Researcher: The target is the N-terminal Ras-GEF domain of human Ral guanine nucleotide dissociation stimulator.

Target sequence: KVRTVKAGTLEKLVEHLVPAFQGSDLSYVTIFLCTYRAFTTTQQVLDLLFKRYGRCDALTASSRYGCILPYSDEDGGPQDQLKNAISSILGTWLDQYSEDFCQPPDFPCLKQLVAYVQLNMPGSDLERRAHLLLAQLE

Starting nanobody: EVQLVESGGRLVRTGGSLRLSCAASGSTFSIDAYGWFRQAPGKEREVVALISARDGITWHADFVKGRFTISRDNAKNTVYLQMNSLKPEDTAVYYCAAFDKRDRAVYWGQGTQVTVSS

This is the structural model for those sequences.
């Protein structure tokens, strides 16, 4: 699919998913998931999302907002809230548009999702759901 | 297959208003969303506004926020773009798009020219 927006604009659109969810602007999340295929690919959205909200160390965390630290904080803390937002967005995506992750023959987007949730959300319902979908396709 | 026909593009003066229409026909049952995009000469096509066909939720790009409004008439299967406070920078060919969930396809219209004079 041909990209219709500049990369910096795409990056901002993807990075807004988490703040939109946290601010209860669920309309943004919904419309983005409905329409992004017109201007980007599932792979690019995942790459940007996981780069922005990937693991970081304490030094990187002090200079970059919203990354996942290599250790857990208290229940309901900033890390927990971030993980919950990301999980909800990915869960909605998997619920309503699971076919986006199902690119044969290798399913690279789904494998990327599984790897991300295994690292950052071990034991979660999202991890179980992503694994189940991958097992069904393979 | 979905067919989209845009209309309403014309020459208008700076500060003017214009309403674009996009009539959708064909197998529209699986369309999740519609959108308006634009492309000026020598530039990449850019998203202007989007509307969910499921619940009517809308989104507008920052550069048109407060000036353009996307809407849809479900009975007529028609998507609109109300454009107010037009600027020369809004000069472009405007395209309607439909987003098909079933086959993951994006359907495009032929485009309608909007020209905003100084």
């Amino acid at each position: 699919k041909v990209r219709t927006v500049k990369a910096g604009t795409l990056e901002k659109l993807v990075e807004h998913l988490v703040p939109a969810f946290q601010g209860s602007d669920l309309s943004y999340v919904t419309i983005f998931l409905c329409t992004y295929r017109a201007f980007t690919t599932t792979q690019q959205v995942l790459d940007l999302l996981f780069k922005r909200y990937g693991r970081c160390d304490a030094l990187t965390a002090s200079s970059r907002y919203g990354c996942i630290l290599p250790y857990s904080d208290e229940d309901g803390g900033p890390q927990d809230q971030l993980k919950n937002a990301i999980s909800s967005i990915l869960g909605t995506w998997l619920d309503q548009y699971s076919e986006d992750f199902c690119q044969p023959p290798d399913f690279p987007c789904l494998k990327q999702l599984v790897a991300y949730v295994q690292l950052n959300m071990p034991g979660s319902d999202l991890e179980r759901r992503a694994h189940l979908l991958l097992a069904q396709l393979e | 297959e979905v067919q989209l026909v845009e209309s309403g593009g014309r020459l208008v003066r700076t500060g003017g208003s214009l309403r674009l229409s996009c009539a959708a026909s064909g197998s529209t049952f699986s369309i999740d969303a519609y959108g308006w995009f634009r492309q000026a000469p020598g530039k990449e096509r850019e998203v202007v506004a989007l509307i969910s066909a499921r619940d009517g939720i809308t989104w507008h790009a920052d550069f048109v926020k407060g000036r353009f409004t996307i809407s849809r008439d479900n009975a007529k299967n028609t998507v609109y773009l109300q454009m107010n406070s037009l600027k020369p920078e809004d000069t472009a060919v405007y395209y309607c798009a439909a987003f098909d969930k079933r086959d993951r396809a994006v359907y495009w219209g032929q485009g309608t020219q909007v020209t905003v004079s100084s």

Modeller: Nothing here is measured; all structures and effects on binding are computed predictions.

Researcher: Numbering each chain sequentially, what does the nanobody's Arg54→Val/Trp59→Leu do?

Modeller: The modelled interface improves, making this the working design. The start has no reliable pose, but now Leu59 in CDR2 nestles against the target's Leu13, Tyr28 and Ile31. That hydrophobic patch may suit leucine better than bulky tryptophan. Val54 finds no lasting partner.

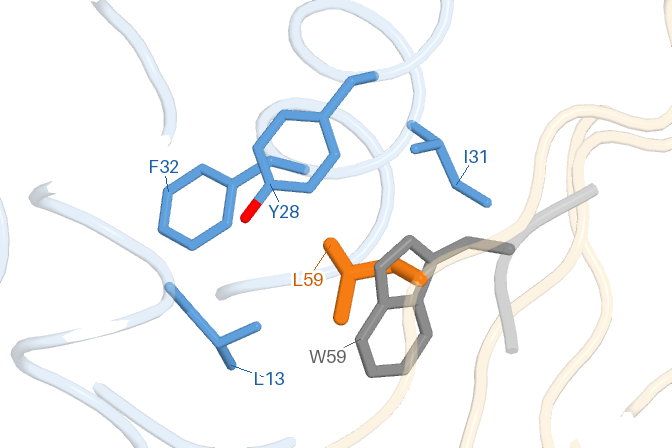
Trp59→Leu, with the old side chain gray, the new one orange, and target Leu13, Tyr28, Ile31 and Phe32 blue. In every panel, a dashed line is a polar contact in that particular model; a bond that most other predictions lack is treated as absent in the text.

Researcher: And Ile57→Pro/Asp100→Glu?

Modeller: Predicted binding is stronger, so both swaps stay. Pro57 rests on target Ser27 as isoleucine did, and binder Ser52 gains contact with target Ile31. Neither acid at CDR3 position 100 holds a steady contact. Proline may stiffen CDR2 usefully, but the credit cannot be divided.

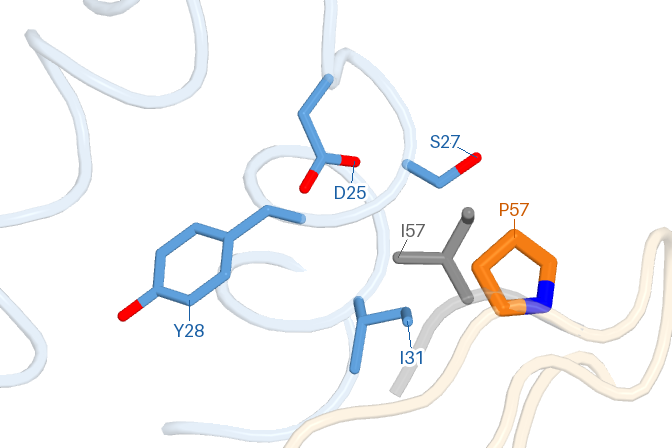
Ile57→Pro beside target Asp25, Ser27, Tyr28 and Ile31.

Researcher: What about Ala33→Met/Pro57→Ser?

Modeller: That is predicted to destabilize the complex greatly, and the working design stands. Ala33 in CDR1 grazed target Cys34 and Thr35, while Pro57 met target Ser27. Methionine might crowd the site, or serine loosen the loop, but there is no trustworthy pose to inspect.

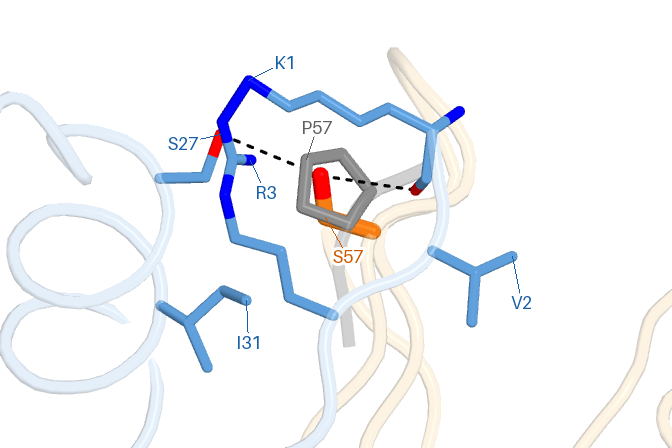
Pro57→Ser with target Lys1, Arg3, Ser27 and Ile31.

Researcher: How does Asp32→Glu/Val54→Arg fare?

Modeller: It is expected to enhance affinity and is carried forward. Aspartate only brushed target Cys34, whereas Glu32 packs against it, plausibly thanks to its extra methylene. The restored Arg54, like valine, has no stable partner. Binder Leu50 loses target Ile31, and binder Arg38 nears the similarly charged target Lys6, so not every change looks helpful.

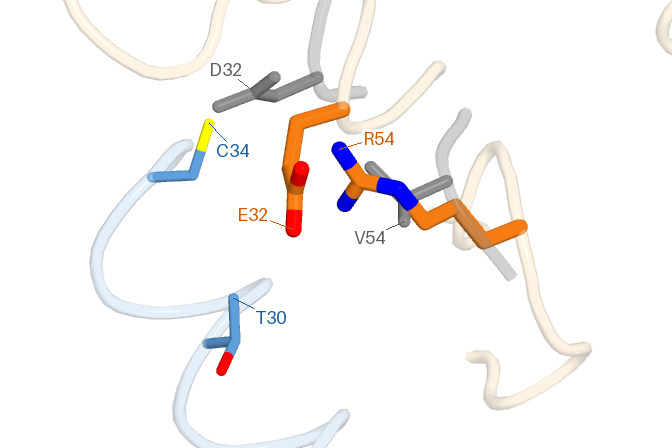
Asp32→Glu/Val54→Arg with target Thr30 and Cys34.

Researcher: What happens with Pro57→Ile/Glu100→Asp?

Modeller: Predicted binding is much weaker, so neither is kept. Pro57 by now touches target Ser27 and Ile31; isoleucine reaches only Ser27, and binder Ser52 loses Ile31 too. Asp100 lacks glutamate's faint contact with target Cys34. A new hydrogen bond from binder Glu32 to target Tyr97 apparently cannot compensate.

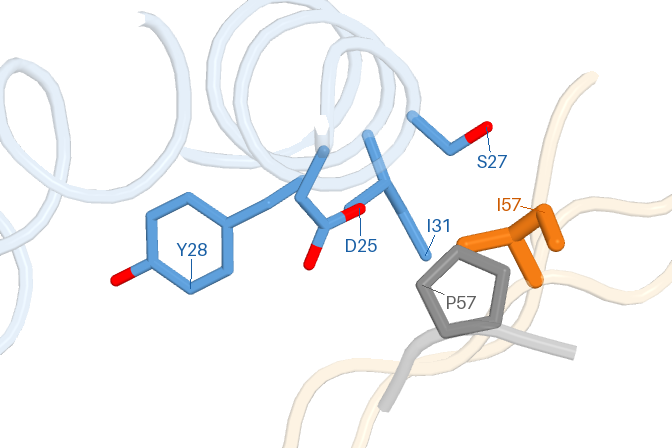
Pro57→Ile near target Ser27, Tyr28 and Ile31.

Researcher: And the round with Ser52→Ile/Lys101→Met?

Modeller: Predicted binding is about the same, leaving the working design in place. Ile52 keeps target Ile31 and adds Cys34, but Met101 loses the backbone hydrogen bond linking lysine to target Tyr97. The pose shifts, giving binder Glu32 a salt bridge to target Arg37 while binder Val47 leaves target Phe39. Gains and losses may cancel.

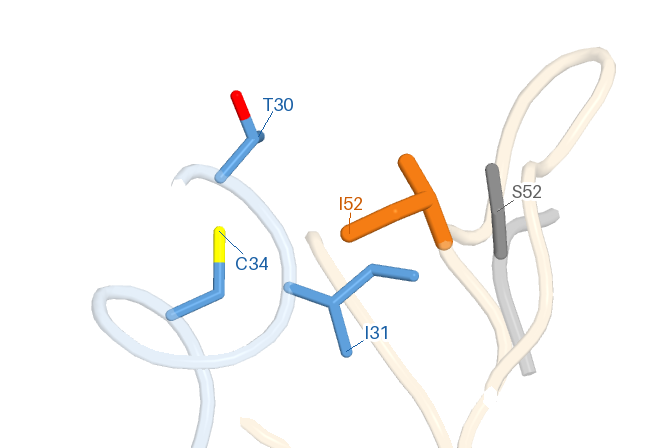
Ser52→Ile with target Thr30, Ile31 and Cys34.

Researcher: What does Glu32→Ser/Pro57→Ser give?

Modeller: The modelled interface deteriorates, and the pair is dropped. In a shifted pose, the short Ser32 only skims target Cys34. Ser57 hydrogen-bonds to target Ser27 but gives up proline's packing there and on Ile31. Lost nonpolar contact at either position could be responsible.

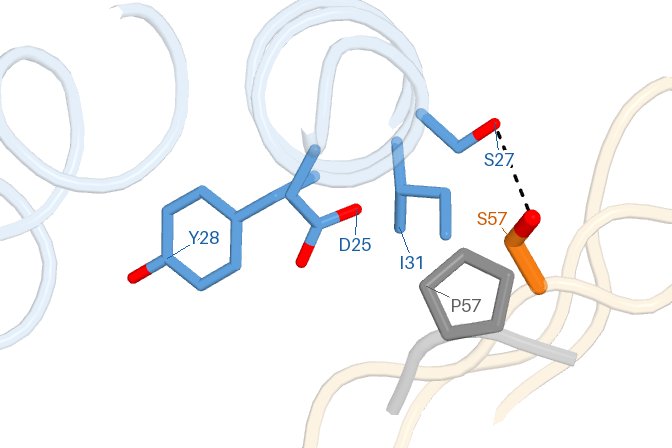
Pro57→Ser beside target Asp25, Ser27, Tyr28 and Ile31.

Researcher: And Leu59→Trp alone?

Modeller: This variant is predicted to bind far more weakly, so leucine stays. Leu59 contacts target Leu13, Tyr28, Ile31 and Phe32; tryptophan loses Ile31 and Phe32 and picks up Ala7. The binder moves, and its framework Phe37 comes off target Ala38. The large ring probably cannot settle into this patch without disturbing the wider interface.

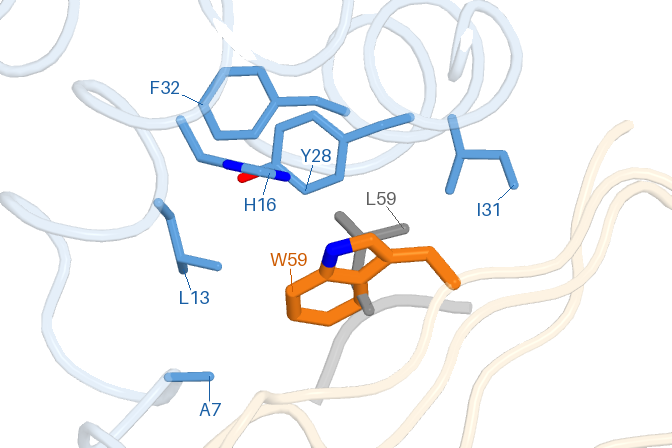
Leu59→Trp among target Ala7, Leu13, Tyr28, Ile31 and Phe32.

Researcher: What of Leu59→Tyr/Lys101→Trp?

Modeller: It is expected to reduce affinity sharply and is set aside. No dependable pose remains to show what replaces Leu59's hydrophobic packing or Lys101's backbone bond with target Tyr97. Another aromatic ring at 59 may fit poorly, though Trp101 could also contribute.

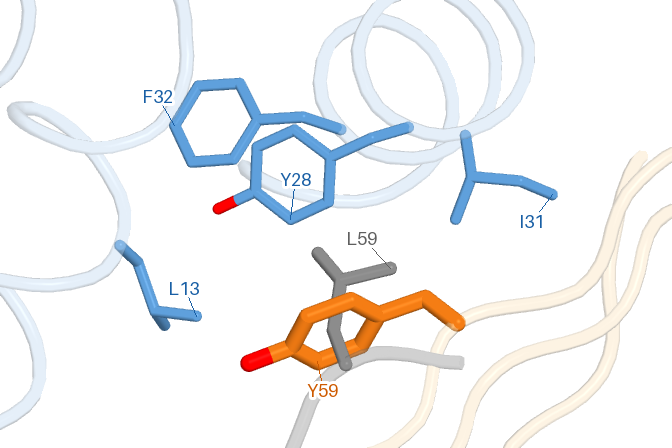
Leu59→Tyr with target Leu13, Tyr28, Ile31 and Phe32.

Researcher: How about Ile51→Trp/Pro57→Met?

Modeller: Expected affinity hardly changes, and neither swap is adopted. Ile51 lightly touched target Ile31, while Trp51 has no persistent contact. In a shifted pose, Met57 keeps target Ser27 and trades Ile31 for Lys1 and Arg3. Its reach may offset the loss, so proline is not indispensable.

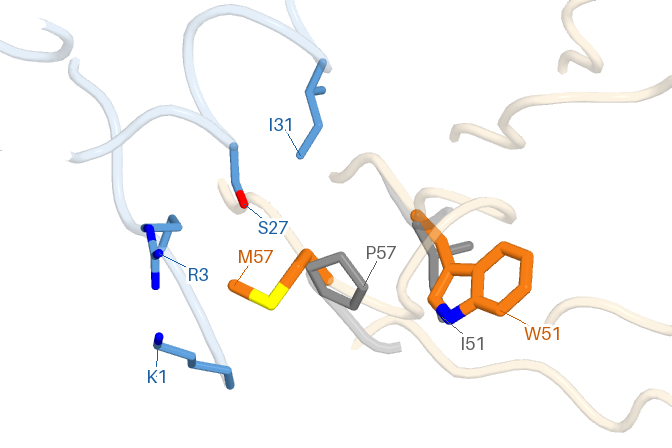
Ile51→Trp/Pro57→Met, with the old binder overlaid on the new pose, near target Lys1, Arg3, Ser27 and Ile31.

Researcher: And Glu32→Phe/Lys101→Leu?

Modeller: The modelled interface deteriorates severely, so the working design is retained. Phe32 loses glutamate's packing on target Cys34. Leu101 just grazes that cysteine and lacks the backbone bond with target Tyr97. The pose moves, parting binder Phe37 from target Ala38. Added hydrophobicity seems of little use without a surface to rest on.

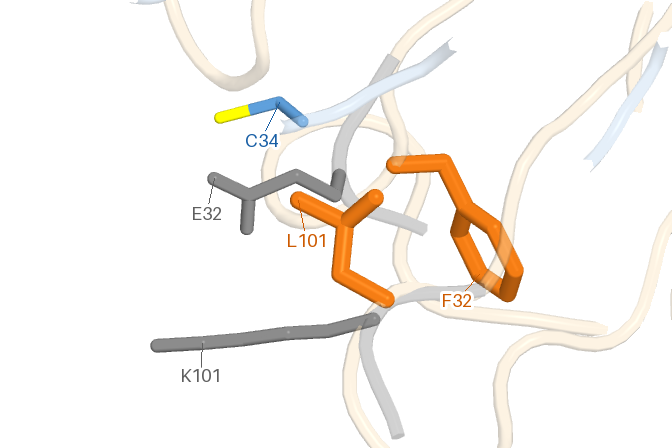
Glu32→Phe/Lys101→Leu near target Cys34, with the old binder overlaid on the new pose.

Researcher: What follows from Leu59→Glu/Arg104→Lys?

Modeller: Predicted binding is essentially unchanged, and the swaps are not kept. Glu59 leaves the hydrophobic patch. Arg104 formed salt bridges with target Glu99 and Asp100, though close to the positive Arg37; Lys104 instead lies against target Arg37 and Tyr97. The shifted framework gains hydrogen bonds to the backbone of target Thr4 and Lys6, but the contacts do not fully explain why the losses cost so little.

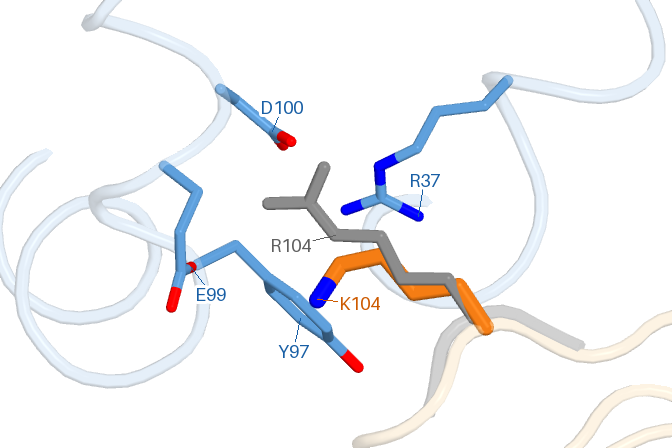
Arg104→Lys with target Arg37, Tyr97, Glu99 and Asp100.

Researcher: And the round with Leu59→Trp/Glu100→Asp?

Modeller: The pair is predicted to destabilize the complex and is discarded. Tryptophan again misses target Ile31 and Phe32. In the altered pose, Asp100 replaces a faint touch on target Cys34 with a backbone hydrogen bond to Arg37, and binder Glu32 engages target Arg37 and Tyr97. Those gains may explain why the loss is smaller than with tryptophan alone.

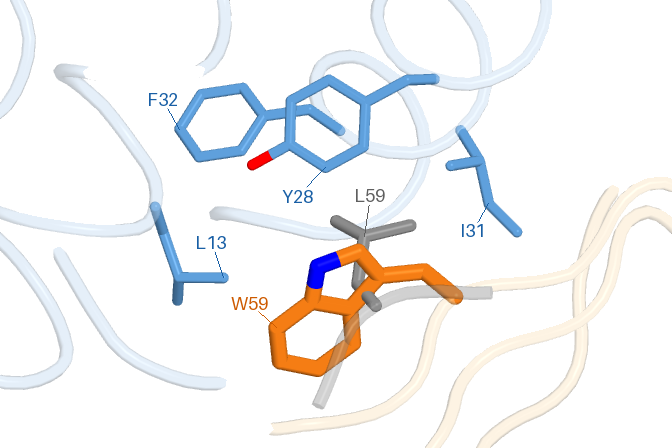
Leu59→Trp beside target Leu13, Tyr28, Ile31 and Phe32.

Researcher: What does Ser52→Leu do?

Modeller: The nanobody is predicted to bind more tightly, and the swap joins the working design. Serine touched target Ile31; leucine spans Thr30 as well, probably burying more nonpolar surface. As the pose adjusts, binder Leu50 regains target Ile31 and binder Glu32 hydrogen-bonds to target Tyr97, although binder Val47 leaves target Phe39.

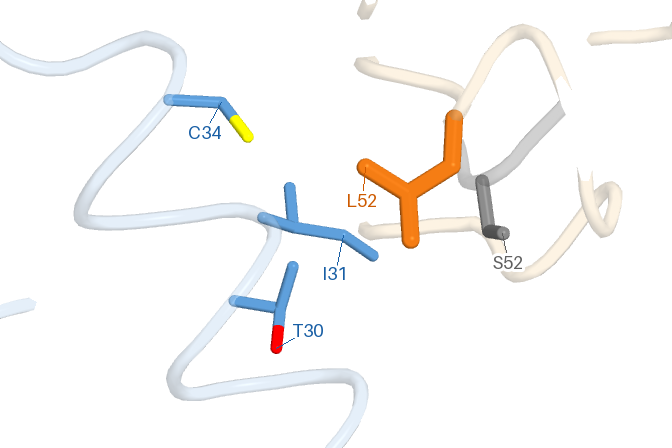
Ser52→Leu with target Thr30, Ile31 and Cys34.

Researcher: Which design is best overall?

Modeller: That one, carrying Asp32→Glu/Ser52→Leu/Ile57→Pro/Trp59→Leu/Asp100→Glu. Its interface is confidently modelled, and predicted binding is far stronger than at the start.

Its sequence: EVQLVESGGRLVRTGGSLRLSCAASGSTFSIEAYGWFRQAPGKEREVVALILARDGPTLHADFVKGRFTISRDNAKNTVYLQMNSLKPEDTAVYYCAAFEKRDRAVYWGQGTQVTVSS

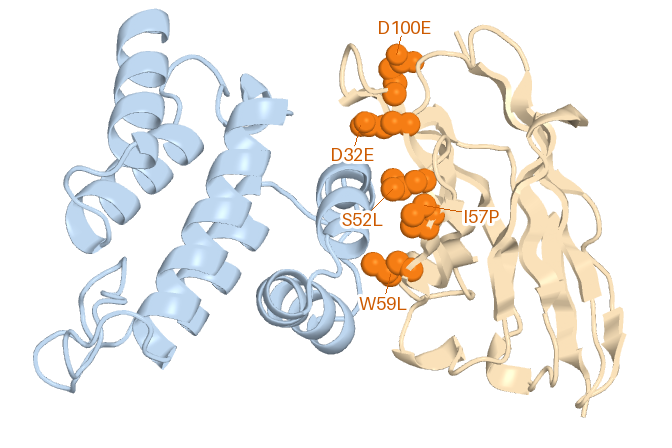
The final complex, with the target pale blue, the binder pale orange and side chains that differ from the start as orange spheres.

Researcher: So what does this target want from a binder?

Modeller: The predictions favor aliphatic CDR2 side chains around target Ile31: binder Leu50, Leu52 and Leu59, with Pro57 against target Ser27. Only the choices at 52 and 59 are isolated by single swaps. On the polar side, they favor binder Glu32 reaching target Cys34 and Tyr97. Binder Arg104 pairs with target Asp100, though lysine is tolerated alongside Glu59.

The binder's aromatic Phe37, Phe99 and Trp108 cover target Ala38, and its acidic Glu46 and Asp62 pair with target Lys6 and Lys12, respectively; no round varies these positions.

Above all, the predictions argue against a bulky aromatic at binder position 59. Ser57, Met33, and serine or phenylalanine at 32 also look unfavorable, though that evidence comes only from paired swaps.